Designing a minibinder against a MarR family regulator

A proline, with its rigid ring and no backbone NH to offer, sits in a helix at this binding site, among leucines, methionines, glutamines and arginines. It belongs to a bacterial DNA-binding transcriptional regulator of the MarR family, the target of a 78-residue minibinder. All structures and binding effects described here are computed, and none has been measured.

Target sequence: MKTEDMLIGALLRVPAQAIQRRLIKGLNAAGFDELRLPHMAVLQFPGPDGARPGTIAERAGMSKQAINQLLRSLEGFGYIVRSDVPDEGRARIVRFTERGHAAFGKMVDLLRDIEDEWRAELGSERFAQLKELLFAVWDSPLVR

Starting binder: MSELTRKYIEAQGDNLIEVLGAYIEFYEEEGPQNAEIVAELKELKEQAKEALAEGLRTGDPTKLFAVDDAFRRALLRH

The two are predicted to dock like this:
Amino acid sequence: MKTEDMLIGALLRVPAQAIQRRLIKGLNAAGFDELRLPHMAVLQFPGPDGARPGTIAERAGMSKQAINQLLRSLEGFGYIVRSDVPDEGRARIVRFTERGHAAFGKMVDLLRDIEDEWRAELGSERFAQLKELLFAVWDSPLVR
Amino acid sequence: MSELTRKYIEAQGDNLIEVLGAYIEFYEEEGPQNAEIVAELKELKEQAKEALAEGLRTGDPTKLFAVDDAFRRALLRH
Repeated sequence: MKTEDMLIGALLRVPAQAIQRRLIKGLNAAGFDELRLPHMAVLQFPGPDGARPGTIAERAGMSKQAINQLLRSLEGFGYIVRSDVPDEGRARIVRFTERGHAAFGKMVDLLRDIEDEWRAELGSERFAQLKELLFAVWDSPLVR
Repeated sequence: MSELTRKYIEAQGDNLIEVLGAYIEFYEEEGPQNAEIVAELKELKEQAKEALAEGLRTGDPTKLFAVDDAFRRALLRH
């Protein structure tokens, strides 16, 4: 298989998977050792304002049932809470606890370390161009 | 088979097997209500091993992609 025979989906999959492995290993080493690879499906998506479980499930490409099992696990370990102000007919908002914010902050630091390594390997200009191209696709009708 | 193709197939197969293992362990630890998805993921993990071996023999990762797609569909169904 030559480079020209590799479609863009395959080219994206390997680096993304390597990033995920690096993140879970680094989180465990930093003291968040309850976190497993499946928990990354939730940890990446709530954001600073929280998220509904259905939104997390959609973003993760998983059923709401599967996401709720992950959420229950994370809640048991003290990384998240559910909102205490329920809306009738709506799921509660999932929010990070202080421990959850700490884990998320470490994840961001690891991502910055990964980017520094890629920048060093590829060169600053080429890495910046790569990010610009990926963002252009991300912020476009191509992914909607 | 080129070195690039071999590295690609190894990376895809190794990662798929690892991720399947992690989800199996998670669902098993959560409880026996997950028996159905655990059985399905265990079958997919064996299929991933077979697909990796075939891909390394042939240089064709198509079966690895098929197992990955089945894994993603399993997560959407359960």

In the starting model, the binder's first helix runs from the target's M6, past R13 and Q17, to that proline, P38, and on to Q69. The binder's third helix lies against the target's R13 and its loop at G61, M62 and S63. Each step makes substitutions in the best design so far and is compared with it.

Step 1: what does A22E do in the binder's first helix?

Result: predicted affinity falls. The alanine rests against the target's L37 and P38, while the glutamate keeps only L37. A longer, charged side chain probably fits poorly against this nonpolar patch.

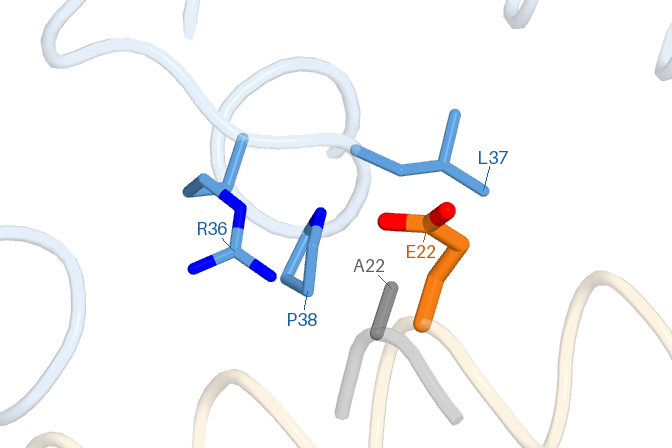
A22E beside target R36, L37 and P38, with the old side chain gray, the new one orange and target residues blue, as in all close-ups. The close-ups each come from a single predicted structure, whose polar contacts are dashed; the text follows the consensus of the predictions, so the two can differ.

Step 2: how does Y27L/L76W fare, changing the first and third helices together?

Result: the modelled interaction gets much weaker. Binder Y27 lay against target Q69, and binder L76 against G61 and M62, but the variant cannot be placed reliably. Either the lost ring or the bulky tryptophan could be responsible.

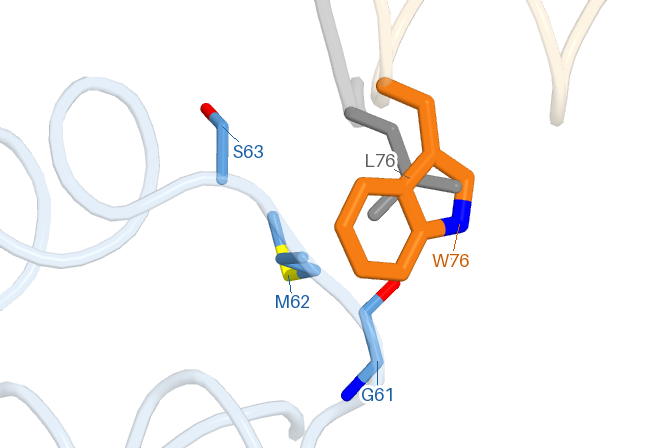
L76W near target G61, M62 and S63.

Step 3: what happens when Y8F removes a hydroxyl from the first helix?

Result: predicted affinity is about the same. Phenylalanine keeps the tyrosine's contacts with target M6 and V14 and gives up A10, which binder F65 now touches. The ring alone seems sufficient in this design, but the substitution is not kept.

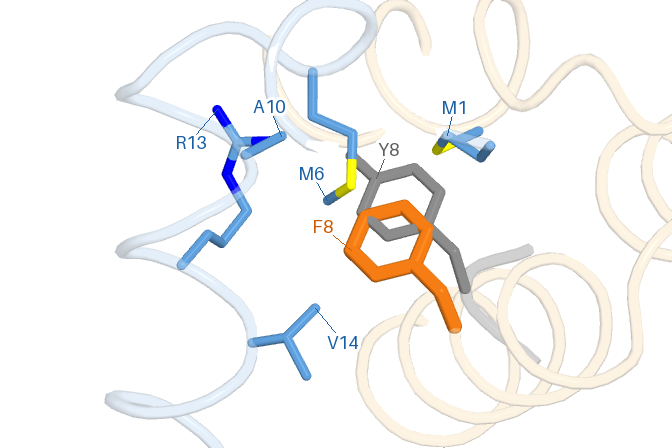
Y8F among target M1, M6, A10, R13 and V14.

Step 4: what about F26R, late in the first helix?

Result: this is predicted to impair binding severely. The phenylalanine nestles among the target's P38, H39, Q69, L70 and S73, and with arginine there is no dependable model of the complex. The ring likely acts as an anchor that a flexible, charged chain cannot replace.

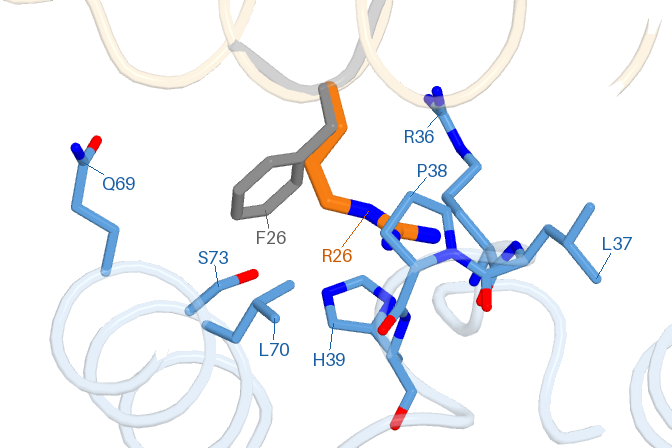
F26R, laid onto the earlier design's pose, with target R36, L37, P38, H39, Q69, L70 and S73.

Step 5: how does the uncharged substitution A22Q compare?

Result: it comes out behind in the prediction. Glutamine touches target L37 and hydrogen-bonds to its backbone, but loses alanine's contact with P38, and binder L75 parts from target M62. Since glutamate also loses P38, size or polarity seems a likelier problem than charge alone.

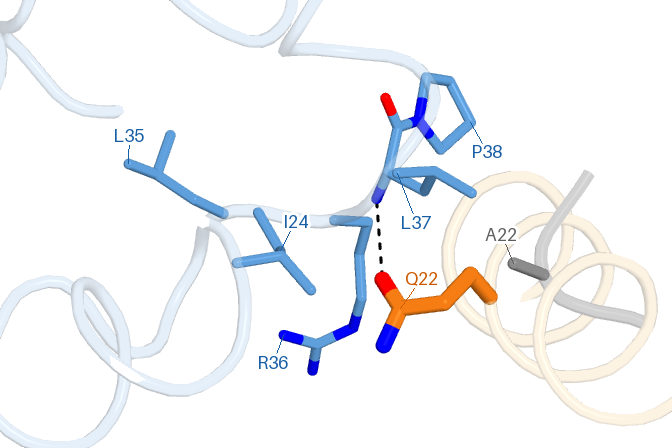
A22Q near target L35, R36, L37 and P38.

Step 6: what does Q12K change in the first helix?

Result: predicted affinity probably falls. The glutamine lies against target R13. Lysine touches V14 but brings its positive charge close to that arginine, and the repulsion may outweigh a new salt bridge between binder D68 and R13.

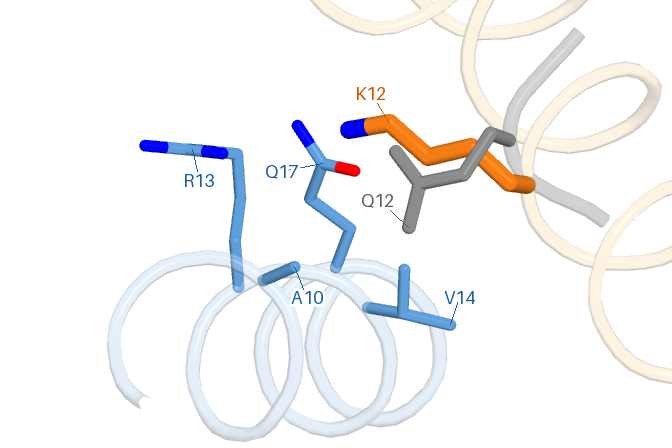
Q12K with target A10, R13, V14 and Q17.

Step 7: what follows from exchanging rings with Y27H?

Result: the modelled interaction gets weaker. Tyrosine leans on target Q69, whereas the histidine variant has no trustworthy placement. A smaller, more polar ring may cover that glutamine less well, though there are no new contacts to check this against.

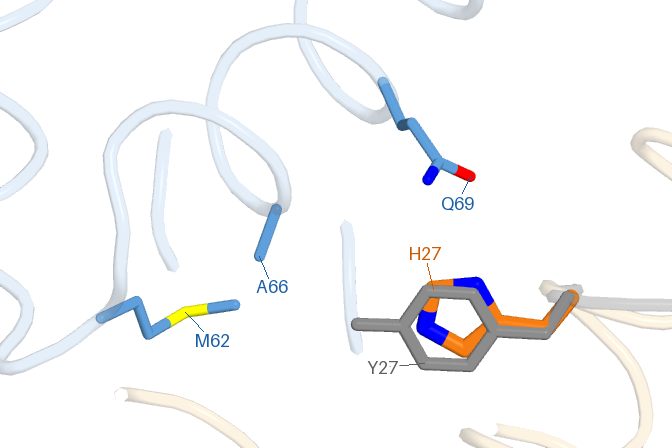
Y27H near target M62, A66 and Q69.

Step 8: how does Y8V/E18S do, with both substitutions in the first helix?

Result: the pair is predicted to impair binding. Of the tyrosine's target partners, M6, A10 and V14, valine reaches only M6. Binder position 18 merely grazes target R21 before and after. The lost ring is the more visible cause, but the two effects are not separated.

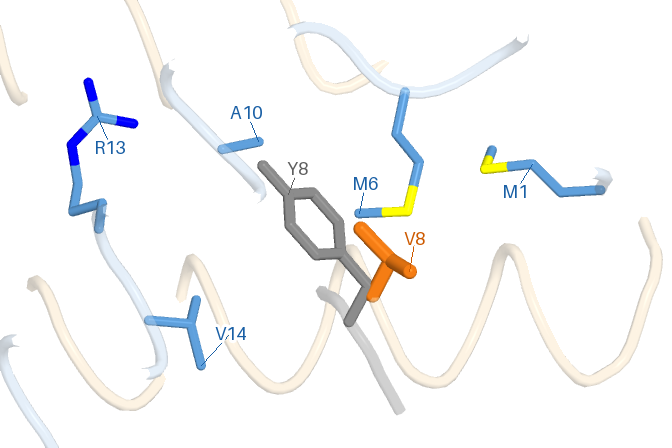
Y8V with target M1, M6, A10, R13 and V14.

Step 9: what does T5E do near the binder's N-terminus?

Result: predicted affinity rises. Threonine has no consistent partner, while the longer glutamate reaches target M1. Binder Y8 gains a hydrogen bond to the backbone of target L7, and binder Q12 moves from R13 to A10, bonding to its backbone. This end of the helix appears to seat more snugly, and T5E is carried forward.

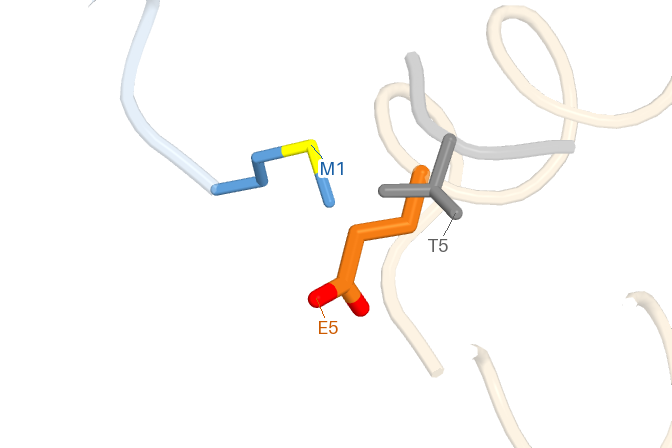
T5E beside target M1.

Step 10: what comes of V19I, midway along the first helix?

Result: the modelled interaction gets stronger. Valine only brushes the target's Q17 and L37, but isoleucine, one carbon larger, sits against L37 and plausibly fills a small nonpolar gap. Binder N15 and E18 also gain hydrogen bonds to target Q17. V19I joins T5E in the best design so far.

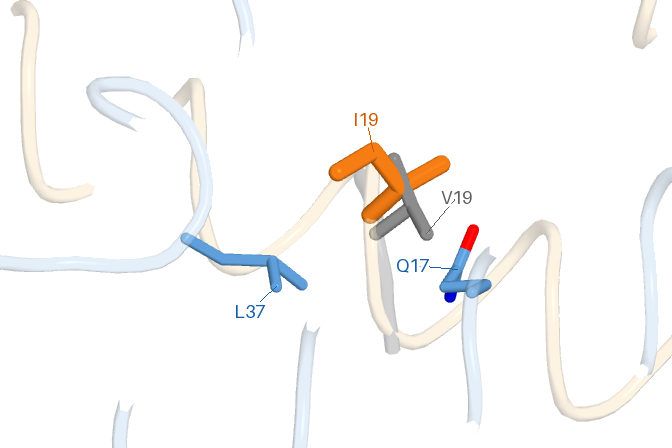
V19I with target Q17 and L37.

Step 11: how does Y8I fare in this updated design?

Result: predicted affinity drops. The tyrosine by now touches target M1, M6, A10 and L11 and bonds to the L7 backbone. Isoleucine retains only M6, and binder L4 and Q12 lose their holds on M6 and A10. A short, branched chain apparently cannot span this surface.

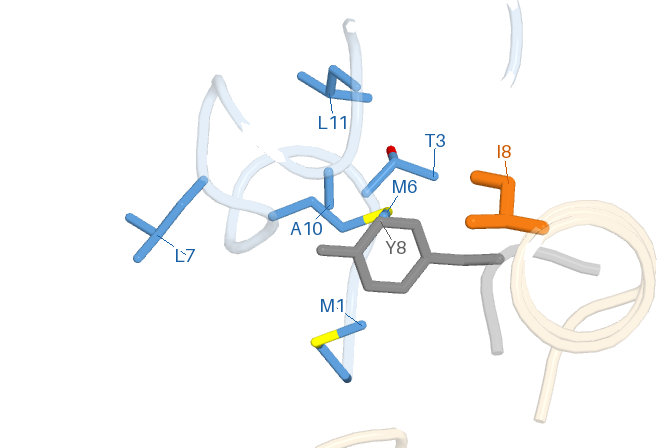
Y8I among target M1, M6, L7, A10 and L11.

Step 12: what about Y8M/Q12N, a turn apart on the first helix?

Result: the variant comes out far behind in the prediction. Methionine keeps target M6 and L11 but loses M1, A10 and the bond to L7. Asparagine gives up glutamine's bond to the A10 backbone and touches V14 instead. Binder N15 and E18 each lose a bond to target Q17, suggesting that the disturbance travels along the helix.

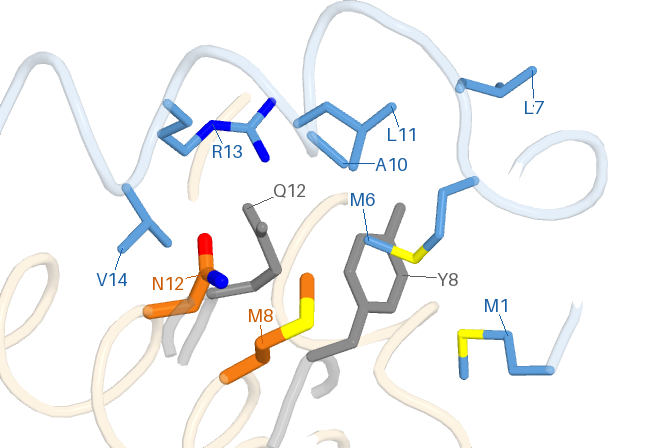
Y8M/Q12N with target M1, M6, L7, A10, L11 and V14.

Step 13: what does Y27F/D68N do across the first and third helices?

Result: it is predicted to improve binding. Phenylalanine keeps tyrosine's contact with target Q69, while binder position 68 trades a salt bridge with target R13 for simple packing. Both side chains become less polar and may be cheaper to take out of water, but the contacts do not explain the gain or divide the credit. Both are carried forward.

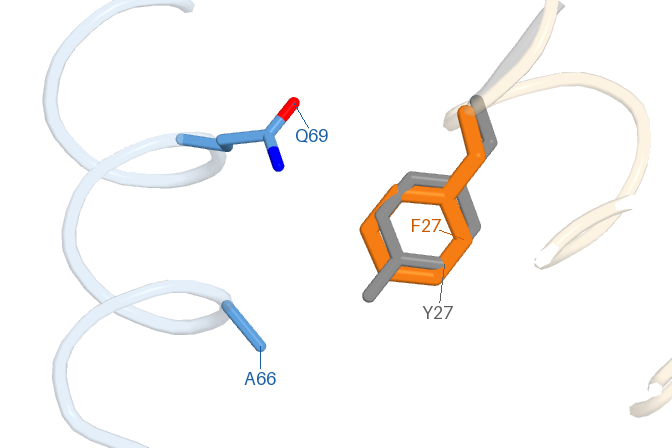
Y27F near target A66 and Q69.

Step 14: what happens when Q12N/N15S shortens two side chains in the first helix?

Result: the modelled interaction barely changes, and the pair is not kept. Asparagine still touches target A10, without the backbone bond. Serine preserves the hydrogen bonds to target Q17 but loses the packing against it and V14. Q12N is tolerated here, which hints that Y8M was the larger problem in step 12.

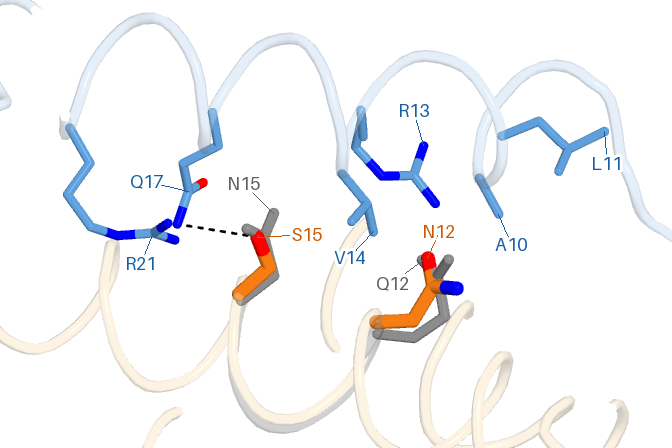
Q12N/N15S with target A10, V14, Q17 and R21.

Step 15: what does A11Y, a much larger residue in the first helix, bring?

Result: predicted affinity holds level. Tyrosine touches target V14 just as alanine does, while binder N15 loses V14 and swaps a hydrogen bond with Q17 for one with R21. The ring finds no additional partner, and alanine stays.

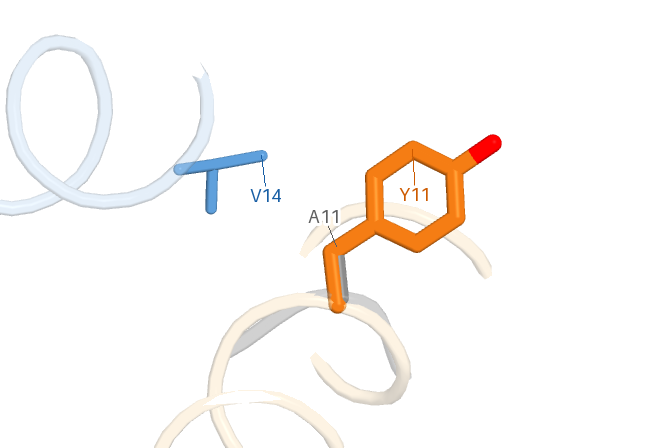
A11Y beside target V14.

Step 16: how does N68F compare in the third helix?

Result: the two are about even in the prediction. Both side chains lie against target R13. Aromatic rings can stack favorably on arginine, but no net benefit appears here, so asparagine remains.

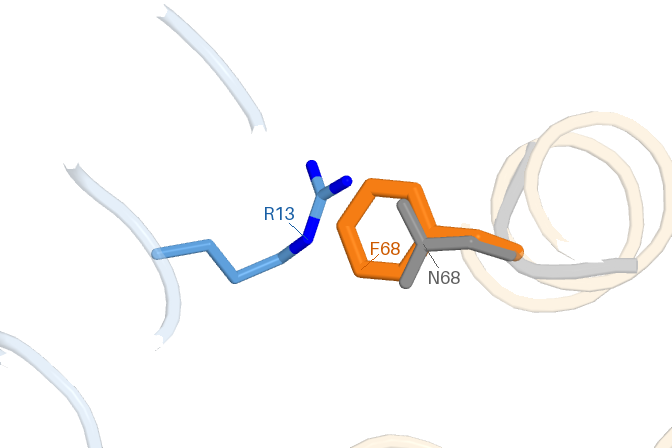
N68F beside target R13.

Step 17: what is the effect of removing a charge from the first helix with E30Q?

Result: predicted binding is essentially unchanged. Glutamate and glutamine both just skim the target's Q69 and S73, so charge probably matters little at this edge. The substitution is dropped.

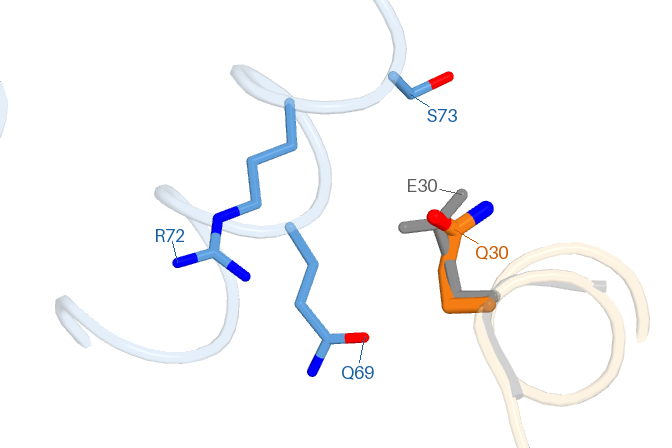
E30Q near target Q69, R72 and S73.

Step 18: what does L76E do near the binder's C-terminus?

Result: the modelled interaction is about as strong as before. Leucine rests on target G61 and M62, while glutamate hardly reaches that loop. The leucine is retained, although its contact seems dispensable, perhaps because binder L75 and H78 also hold the loop.

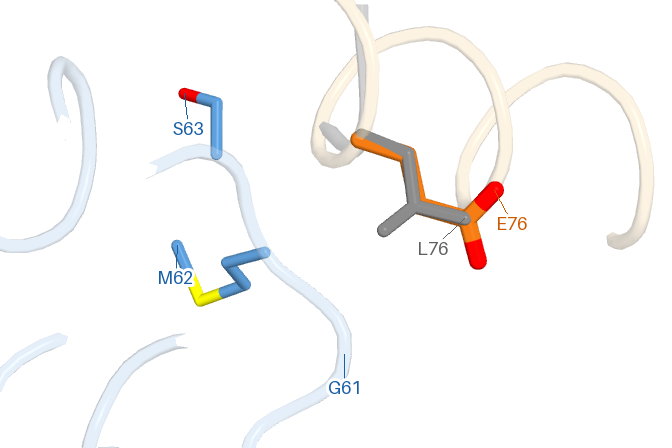
L76E with target G61, M62 and S63.

Step 19: what about Y23K in the first helix?

Result: predicted affinity falls sharply. The tyrosine lies against both P38 and M62 of the target, and the lysine variant yields no reliable binding arrangement. Aromatic faces pair well with proline and methionine, and a charged chain is probably a poor stand-in.

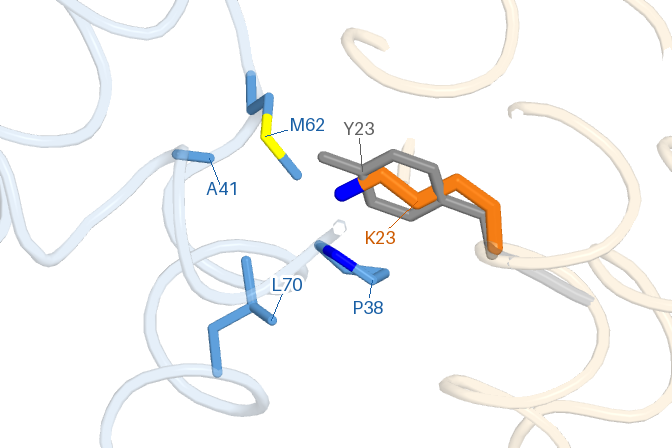
Y23K, laid onto the earlier design's pose, with target P38, A41, M62 and L70.

The best design overall is the one from step 13, carrying T5E/V19I/Y27F/D68N. It comes out far ahead of the start in the prediction, and its interface is modelled with confidence.

Final binder: MSELERKYIEAQGDNLIEILGAYIEFFEEEGPQNAEIVAELKELKEQAKEALAEGLRTGDPTKLFAVNDAFRRALLRH

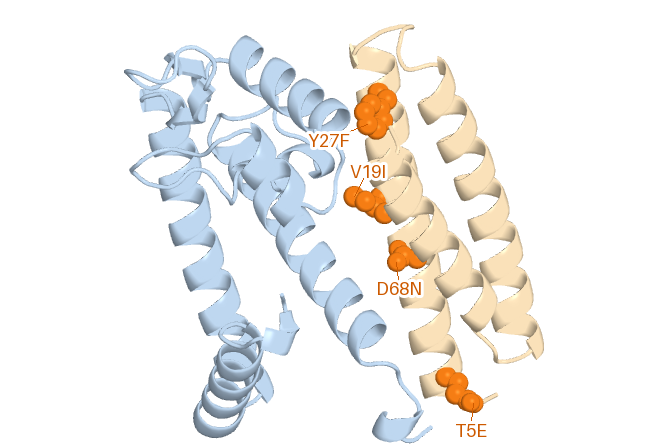
The final complex, with the target pale blue, the binder pale orange and side chains that differ from the start shown as orange spheres.

The predictions favor a binder whose first helix wraps the target's P38 in nonpolar side chains: aromatic rings at binder positions 23 and 26, a small alanine at 22, and isoleucine at 19 against neighboring L37. They also favor phenylalanine at 27 against target Q69, together with neutral asparagine at 68 against R13. At the other end of the first helix, they prefer an aromatic ring at 8 over target M6 and a glutamate at 5 that reaches M1. Between these patches, polar side chains at binder positions 15 and 18 hydrogen-bond to target Q17 in the model.

The changes the predictions disfavor are positive charges in place of the binder's rings at 23 and 26, longer polar residues at 22, aliphatic residues at 8, histidine at 27 and probably lysine at 12, near the target's R13. Binder positions 11, 30, 68 and 76 each accept an alternative with little change in predicted affinity.